# Fitting a helical minibinder to a tyrosine loop

A tyrosine stands in a proline-rich loop of the target, a secretion system C-terminal sorting domain-containing protein from an Ignavibacteriota bacterium. An 82-residue minibinder faces this loop and the neighboring strands with its second and third helices. Every structure and binding effect described here is computed, not measured.

Target sequence: MGKTMEEILPTEFQLKQNYPNPFKERTTIKFCVRDKARIGVEVFDSGRNKVETLVKEIKEAGTYKVEFNAKELANGIYFYRLQAGDFIETKKMVLLR

Starting binder: SREEKKRRFREESEKFKAFLARLKAEAPGLSKEEIAERFRKEQEEYQSRVEPLLVDEEDKEEYDKNQDEGAALLLKLAKEKQ

The two are predicted to dock like this:
């Protein structure tokens, strides 16, 4: 167990804009967990079809990053959503090859 | 203060909207790659300046709306280059 905290824990749940945006193949999605919760991070296409589940697990308080890989997806706007209990936030990202 | 953060957010929001208008006007003379790179850089700076300023839900919603408008414009301009 570390004796000294080296990171400041987030004070709220938060979904951040992906980087890079636009992206050609891969992009990073960052999110903040205020307190221990069941976390879902999912990606949807413009027709609201689920493309991928990036996170589905209980996470402790902290700041996290996950990578999304577009694979064979077409250019367009995609949605990614953070769900943490009652907290729900959705943002858009742009795939542009 | 909270009021100063809200004022600064409003200023940044106007700057981002002005950037989008300028990008749209300049796009005919730019490649798709140049449009995308200009958008990427501006968005990164906009996020960095704005995130510390978002003190209430009203401003968070306006920030999200500005990002959505930027994404839609980028897609439209890129399609016009194909």
């Amino acid at each position: 167990m570390g004796k000294t905290m080296e990171e400041i824990l987030p004070t709220e749940f938060q979904l951040k804009q992906n980087y890079p945006n636009p992206f050609k193949e891969r992009t990073t999605i960052k999110f903040c967990v205020r307190d221990k919760a069941r976390i879902g991070v999912e990606v949807f296409d413009s027709g609201r079809n689920k493309v991928e589940t990036l996170v589905k697990e209980i996470k402790e308080a902290g700041t996290y990053k996950v990578e999304f890989n577009a694979k064979e997806l077409a250019n367009g706007i995609y949605f990614y959503r953070l769900q943490a209990g009652d907290f729900i936030e959705t943002k858009k990202m742009v795939l542009l090859r | 203060s909270r009021e100063e953060k809200k004022r600064r957010f409003r200023e940044e929001s106007e700057k981002f909207k002005a950037f989008l208008a300028r990008l749209k006007a300049e796009a005919p003379g730019l490649s798709k790659e140049e449009i995308a790179e200009r958008f990427r850089k501006e968005q990164e700076e906009y996020q960095s300046r704005v995130e510390p300023l978002l003190v209430d839900e009203e401003d968070k919603e306006e920030y999200d709306k500005n990002q959505d408008e930027g994404a839609a414009l980028l897609l439209k301009l890129a399609k016009e280059k194909q």

Each variant makes replacements in the current lead, the best binder so far, and is compared with it.

## 1. D68G and L74F

Problem: What happens when D68G and L74F alter the third helix?

Solution: The variant is far less likely to bind, by the model. In the current lead, Asp68 rests against the target's Lys92, and Leu74 against its Pro22 and Leu96. Glycine may loosen the helix and phenylalanine may crowd the site, but the variant has no reliable placement to inspect.

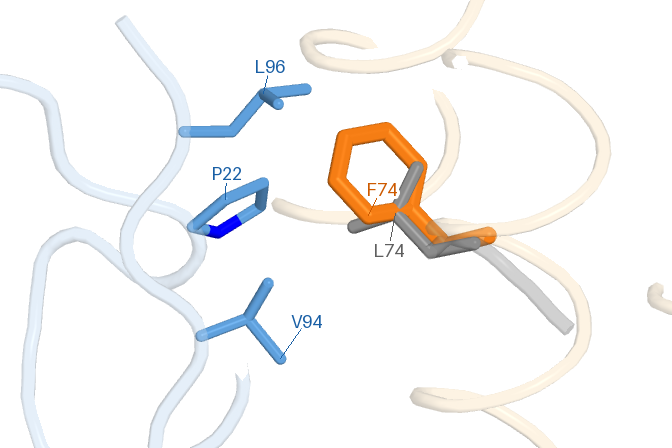
L74F near the target's Pro22, Val94 and Leu96, with the old side chain gray, the new one orange and target residues blue. Each close-up shows one of several predicted models, with close polar atoms joined by dashes; only those that persist from model to model count as bonds in the text.

## 2. E44K, E51Q, A72I and L74F

Problem: How does L74F fare alongside E44K, E51Q and A72I?

Solution: Predicted binding is greatly reduced. Glu44 lies against the target's Tyr19, and Glu51 forms a salt bridge with its Lys16, which neutral glutamine cannot do. Ala72 has no lasting contact. With the new arrangement uncertain, Phe74 is only a suspect.

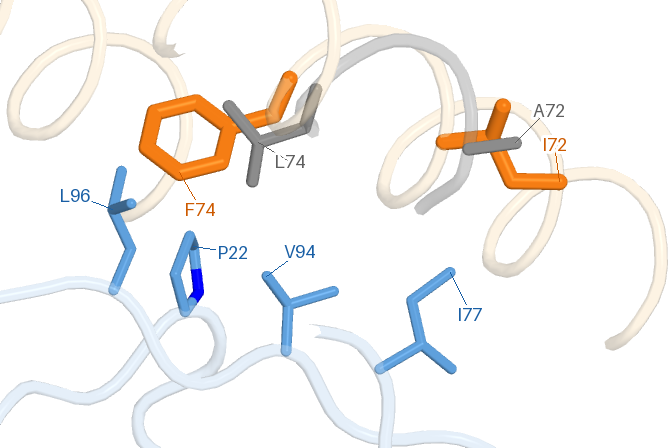
L74F and A72I near the target's Pro22, Ile77, Val94 and Leu96.

## 3. F39W, L75R, A78I and Q82E

Problem: What follows from F39W, L75R, A78I and, away from the interface, Q82E?

Solution: The calculation strongly disfavors them and finds no dependable complex. Phe39 meets the target's Pro22, Leu75 covers its Gly76, Ile77 and Val94, and Ala78 touches its Leu96. Extra bulk and an arginine's charge plausibly suit these nonpolar surfaces poorly.

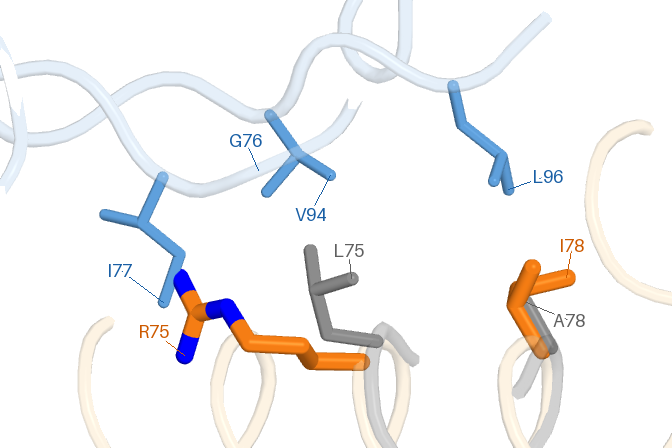
L75R and A78I, overlaid on the earlier design's pose, near the target's Gly76, Ile77, Val94 and Leu96.

## 4. K32N and F39H

Problem: Do K32N and F39H suit the second helix?

Solution: They are expected to reduce affinity. Lys32 hydrogen-bonds to the backbone of the target's Arg97, perhaps beyond asparagine's reach, and histidine offers its Pro22 a more polar partner than Phe39. Both explanations are tentative, since the variant's position is unresolved.

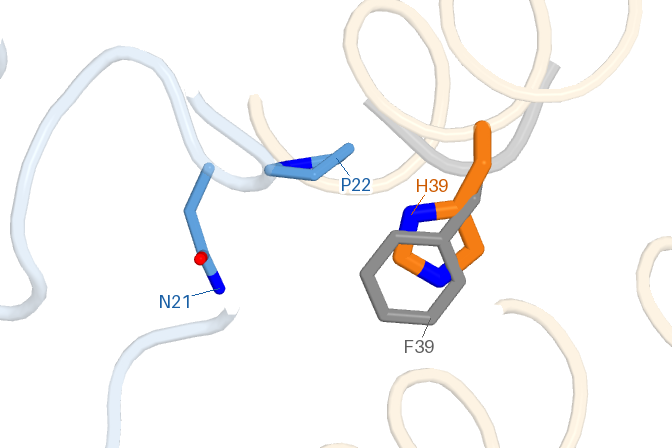
F39H beside the target's Asn21 and Pro22.

## 5. E33D and A72E

Problem: Neither Glu33 nor Ala72 holds a steady target contact, so what do E33D and A72E do?

Solution: Predicted binding is greatly improved, and this variant becomes the current lead. Glu72 lies against the target's Ile77 and forms a salt bridge with its Lys92, while Asp33 grazes its Lys24. Acids near these lysines probably outweigh Leu75's lost contact with the target's Val94, though neither replacement is tested alone.

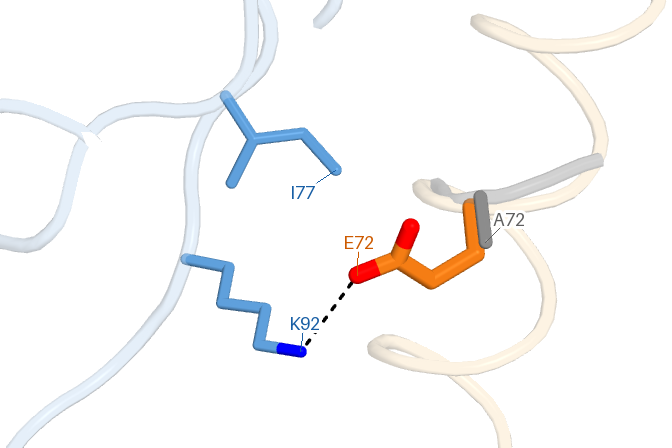
A72E beside the target's Ile77 and Lys92.

## 6. R40Y and Q43E

Problem: How does the site respond to R40Y and Q43E?

Solution: The pair is predicted to be severely damaging. Arg40 hydrogen-bonds to the target's Tyr19 and lies along its Pro20 and Asn21, while Gln43 hydrogen-bonds to that asparagine. No credible complex emerges, possibly because a rigid ring and an acid cannot reproduce those bonds.

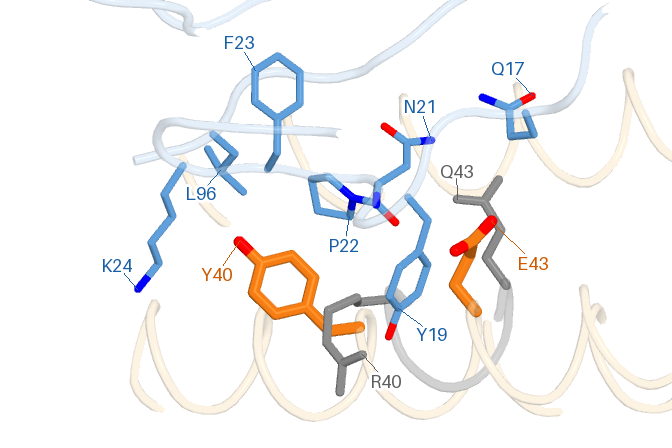
R40Y and Q43E near the target's Gln17, Tyr19, Asn21 and Pro22.

## 7. F39D, R40E, Q43A and E72Y

Problem: What comes of combining F39D, R40E, Q43A and E72Y?

Solution: By the model, binding becomes far less likely. The variant removes the side chains bonded to the target's Tyr19, Asn21 and Lys92, and puts two acids by the tyrosine loop. Without a trustworthy structure, the loss cannot be apportioned.

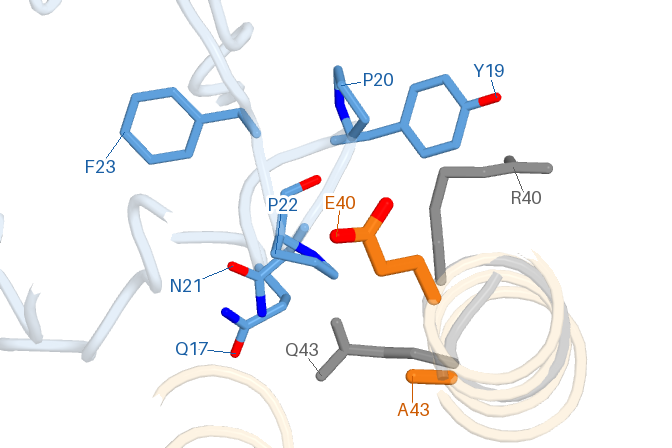
R40E and Q43A, overlaid on the earlier design's pose, near the target's Tyr19, Pro20 and Asn21.

## 8. F39N, E44N, E72K and L74M

Problem: How do F39N, E44N, E72K and L74M compare with the current lead?

Solution: They are expected to reduce affinity sharply. The binder shifts, and although Asn44 bonds to the loop's backbone, Gln43 loses its hydrogen bond to the target's Asn21. Asn39 and Lys72 hold no steady contacts, and Met74 misses the target's Val94. The lost Lys92 salt bridge and Arg40's approach to the target's like-charged Lys24 may both contribute.

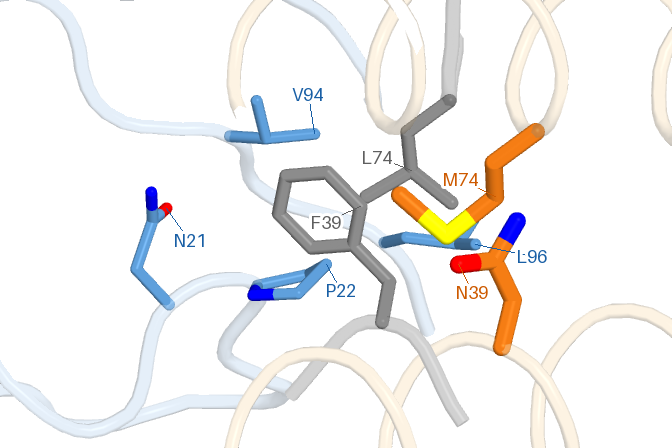
L74M and F39N near the target's Asn21, Pro22, Val94 and Leu96.

## 9. R40S, Q67H, D68Y and A71W

Problem: What is the effect of R40S with Q67H, D68Y and A71W?

Solution: The combination is heavily disfavored by the calculation. Tyr68 and Trp71 rest on the target's Ile77 and Lys92, but the binder moves, losing hydrogen bonds to the target's Gln17, Tyr19 and Asn21 and the salt bridge to its Lys16. Added aromatic packing apparently cannot repay those losses.

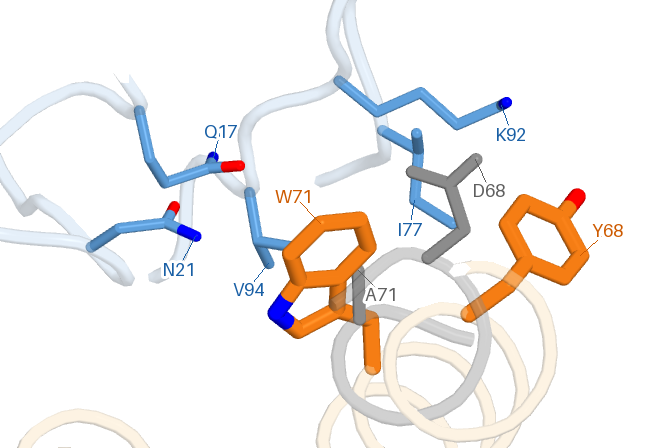
A71W and D68Y near the target's Ile77, Lys92 and Val94.

## 10. E44Y and E72H

Problem: What if E44Y and E72H exchange two acids for rings?

Solution: Predicted binding is essentially unchanged, so the current lead stays. Tyr44 keeps contact with the target's Tyr19 without the hydrogen bond, and His72 keeps its Ile77 without the Lys92 salt bridge. Arg40 gains a bond to the backbone of the target's Pro22, which may compensate.

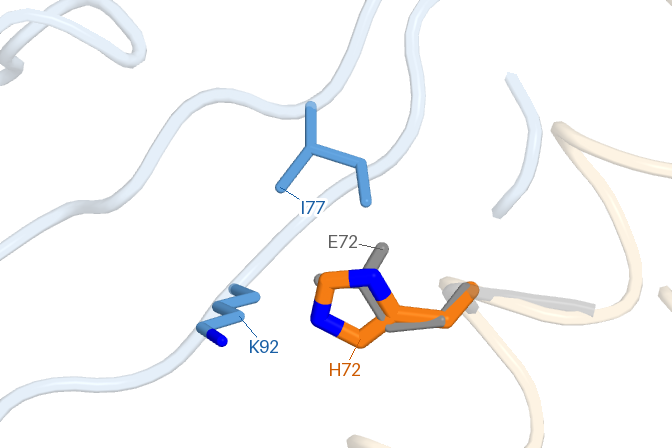
E72H beside the target's Ile77 and Lys92.

## 11. E44Q and A71Q

Problem: How do two glutamines, E44Q and A71Q, fare?

Solution: They are predicted to be advantageous, and both pass into the current lead. Ala71 only brushes the target, whereas Gln71 hydrogen-bonds to the target's Gln17, Asn21 and Lys92 backbone and lies against its Val94. Gln44 still touches the target's Tyr19 but gives up a hydrogen bond. An amide linking loop and strand is the likelier source of the gain.

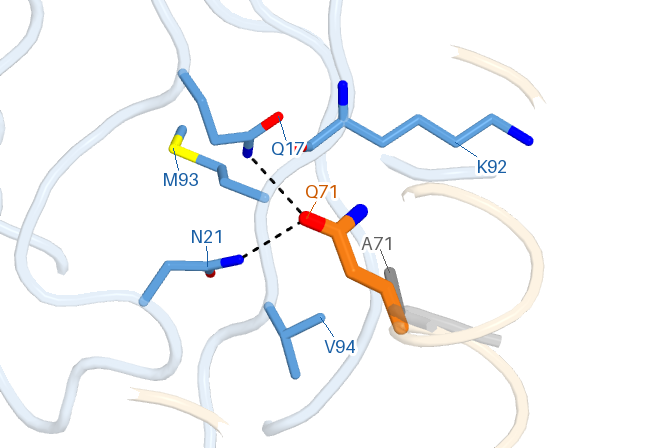
A71Q among the target's Gln17, Asn21, Lys92 and Val94.

## 12. F39L, Q44Y, Q71G and L74Y

Problem: Where do F39L, Q44Y, Q71G and L74Y take the design?

Solution: Predicted binding is much reduced. Gly71 loses all of Gln71's hydrogen bonds, and Tyr74 touches the target's Pro22 and Leu96 but not its Val94. Leu39 meets that proline, and Tyr44 stays on the target's Tyr19. Since Tyr44 appears in a tolerated variant earlier, the other replacements seem likelier causes.

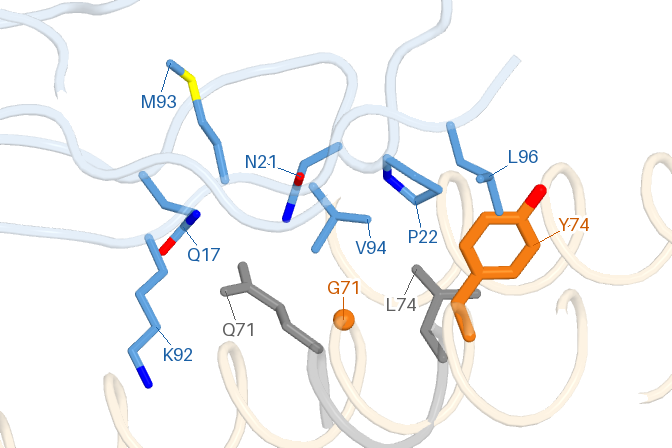
L74Y and Q71G near the target's Asn21, Pro22, Val94 and Leu96.

## 13. E57R and D64S

Problem: Do E57R and D64S, early in the third helix, matter?

Solution: They are predicted to be tolerated, without gain, and are not kept. Position 57 has no stable contact either way. Ser64 gives up Asp64's salt bridge with the target's Lys91 but escapes its like-charged Glu89, so the effects may cancel.

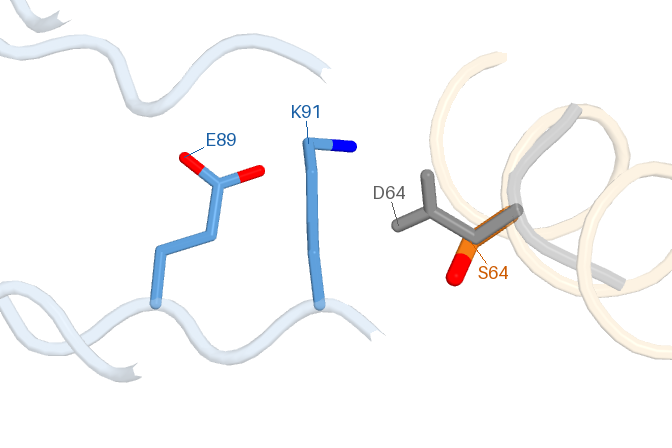
D64S near the target's Glu89 and Lys91.

## 14. D64N, Q67K, Q71F and E72L

Problem: What results from D64N, Q67K, Q71F and E72L?

Solution: The variant is about as likely to bind, by the model, and the current lead stands. Phe71 trades hydrogen bonds for packing against the target's Ile77, Lys92 and Val94, and Leu72 also meets Ile77. Lys67 bonds to the target's Gln17 but nears its Lys91, which Asn64 no longer engages. Nonpolar contact seems able to substitute here.

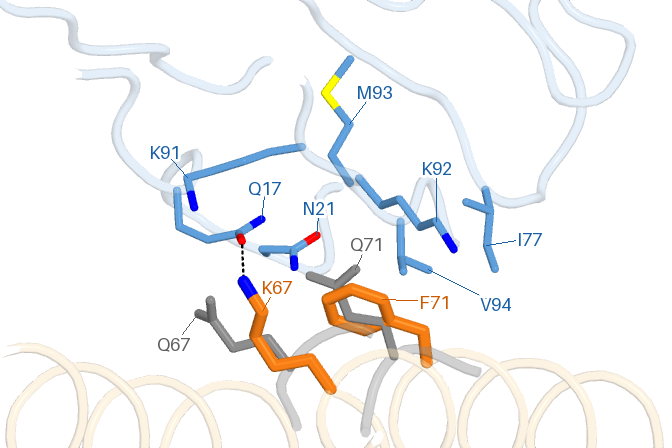
Q71F and Q67K near the target's Gln17, Ile77, Lys91, Lys92 and Val94.

## 15. Q47N, D64S, Q67S and E72D

Problem: What happens when Q47N, D64S, Q67S and E72D shorten four side chains?

Solution: They are expected to enhance affinity, and all four enter the current lead. Asp72 forms a salt bridge with the target's Lys92, which Glu72 had come to touch only lightly, while Asp68 loses its own. Arg40 regains its bond to the target's Tyr19. Asn47 and Ser67 merely graze the target's Gln17, and Ser64 holds no contact. With several bonds also lost, the contacts explain the gain only partly.

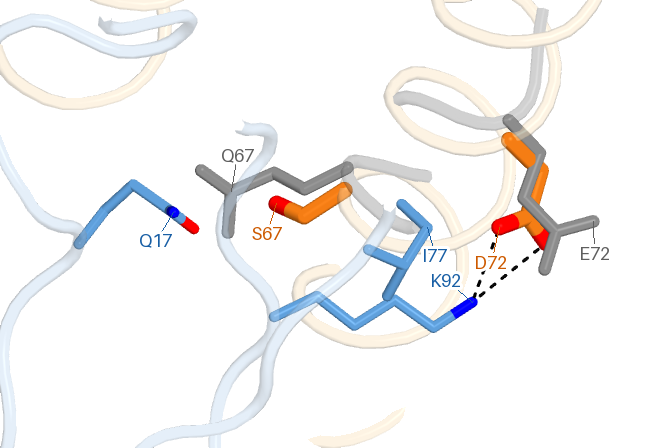
E72D and Q67S near the target's Gln17, Ile77 and Lys92.

## 16. R40L and D72V

Problem: How do the nonpolar replacements R40L and D72V perform?

Solution: The calculation disfavors them, and they are not kept. Leu40 preserves packing on the target's Tyr19, Pro20 and Asn21 but cannot hydrogen-bond. Val72 loses the salt bridge with the target's Lys92, although Asp68 takes it over. That exchange suggests the missing arginine may matter more.

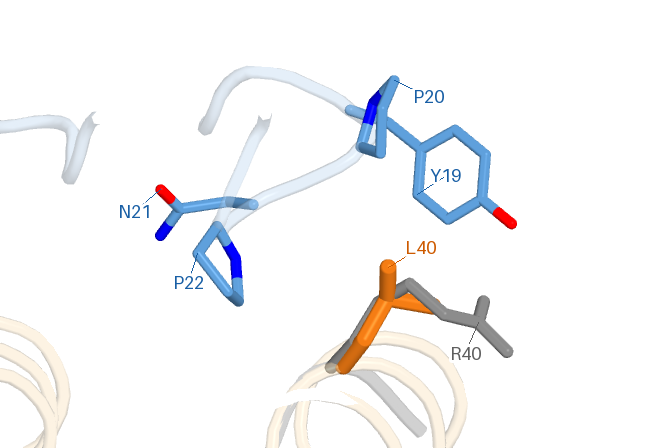
R40L beside the target's Tyr19, Pro20, Asn21 and Pro22.

## What the target wants

The best design is variant 15, which is far more likely to bind than the start, by the model, and has a confidently predicted interface.

Final binder: SREEKKRRFREESEKFKAFLARLKAEAPGLSKDEIAERFRKEQQEYNSRVEPLLVDEEDKEEYSKNSDEGQDLLLKLAKEKQ

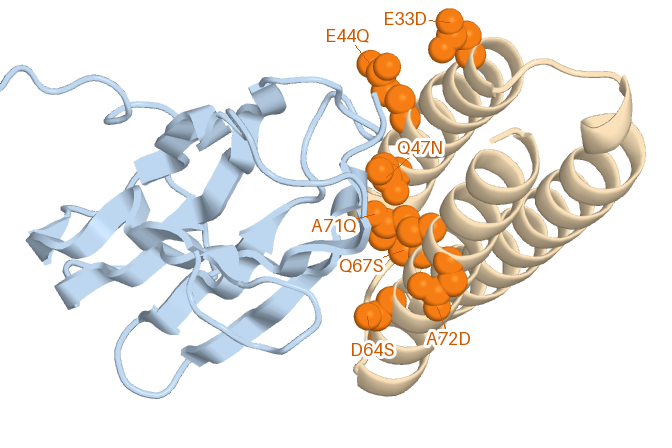
The final complex, with the target pale blue, the binder pale orange and side chains that differ from the start as orange spheres.

At the tyrosine loop, the predictions favor hydrogen-bonding side chains: Arg40 and Gln44 for the target's Tyr19, and Gln43 and Gln71 for its Asn21. Gln71 also reaches the target's Lys92 backbone, although a variant with phenylalanine there is tolerated. Acids at binder positions 33 and 72 pair with the target's Lys24 and Lys92, the latter pairing being replaceable in some variants, and Lys32 reaches its Arg97 backbone. Leu74, Leu75 and Ala78 supply modest-sized nonpolar cover for the target's Pro22, Ile77, Val94 and Leu96. Position 64 needs no charge.

The predictions discourage replacing the binder's Phe39, Arg40, Gln43 or Leu74, putting a charge at 75, or using glycine at 68 or 71. Each of these warnings rests on variants with several replacements, so none is established alone.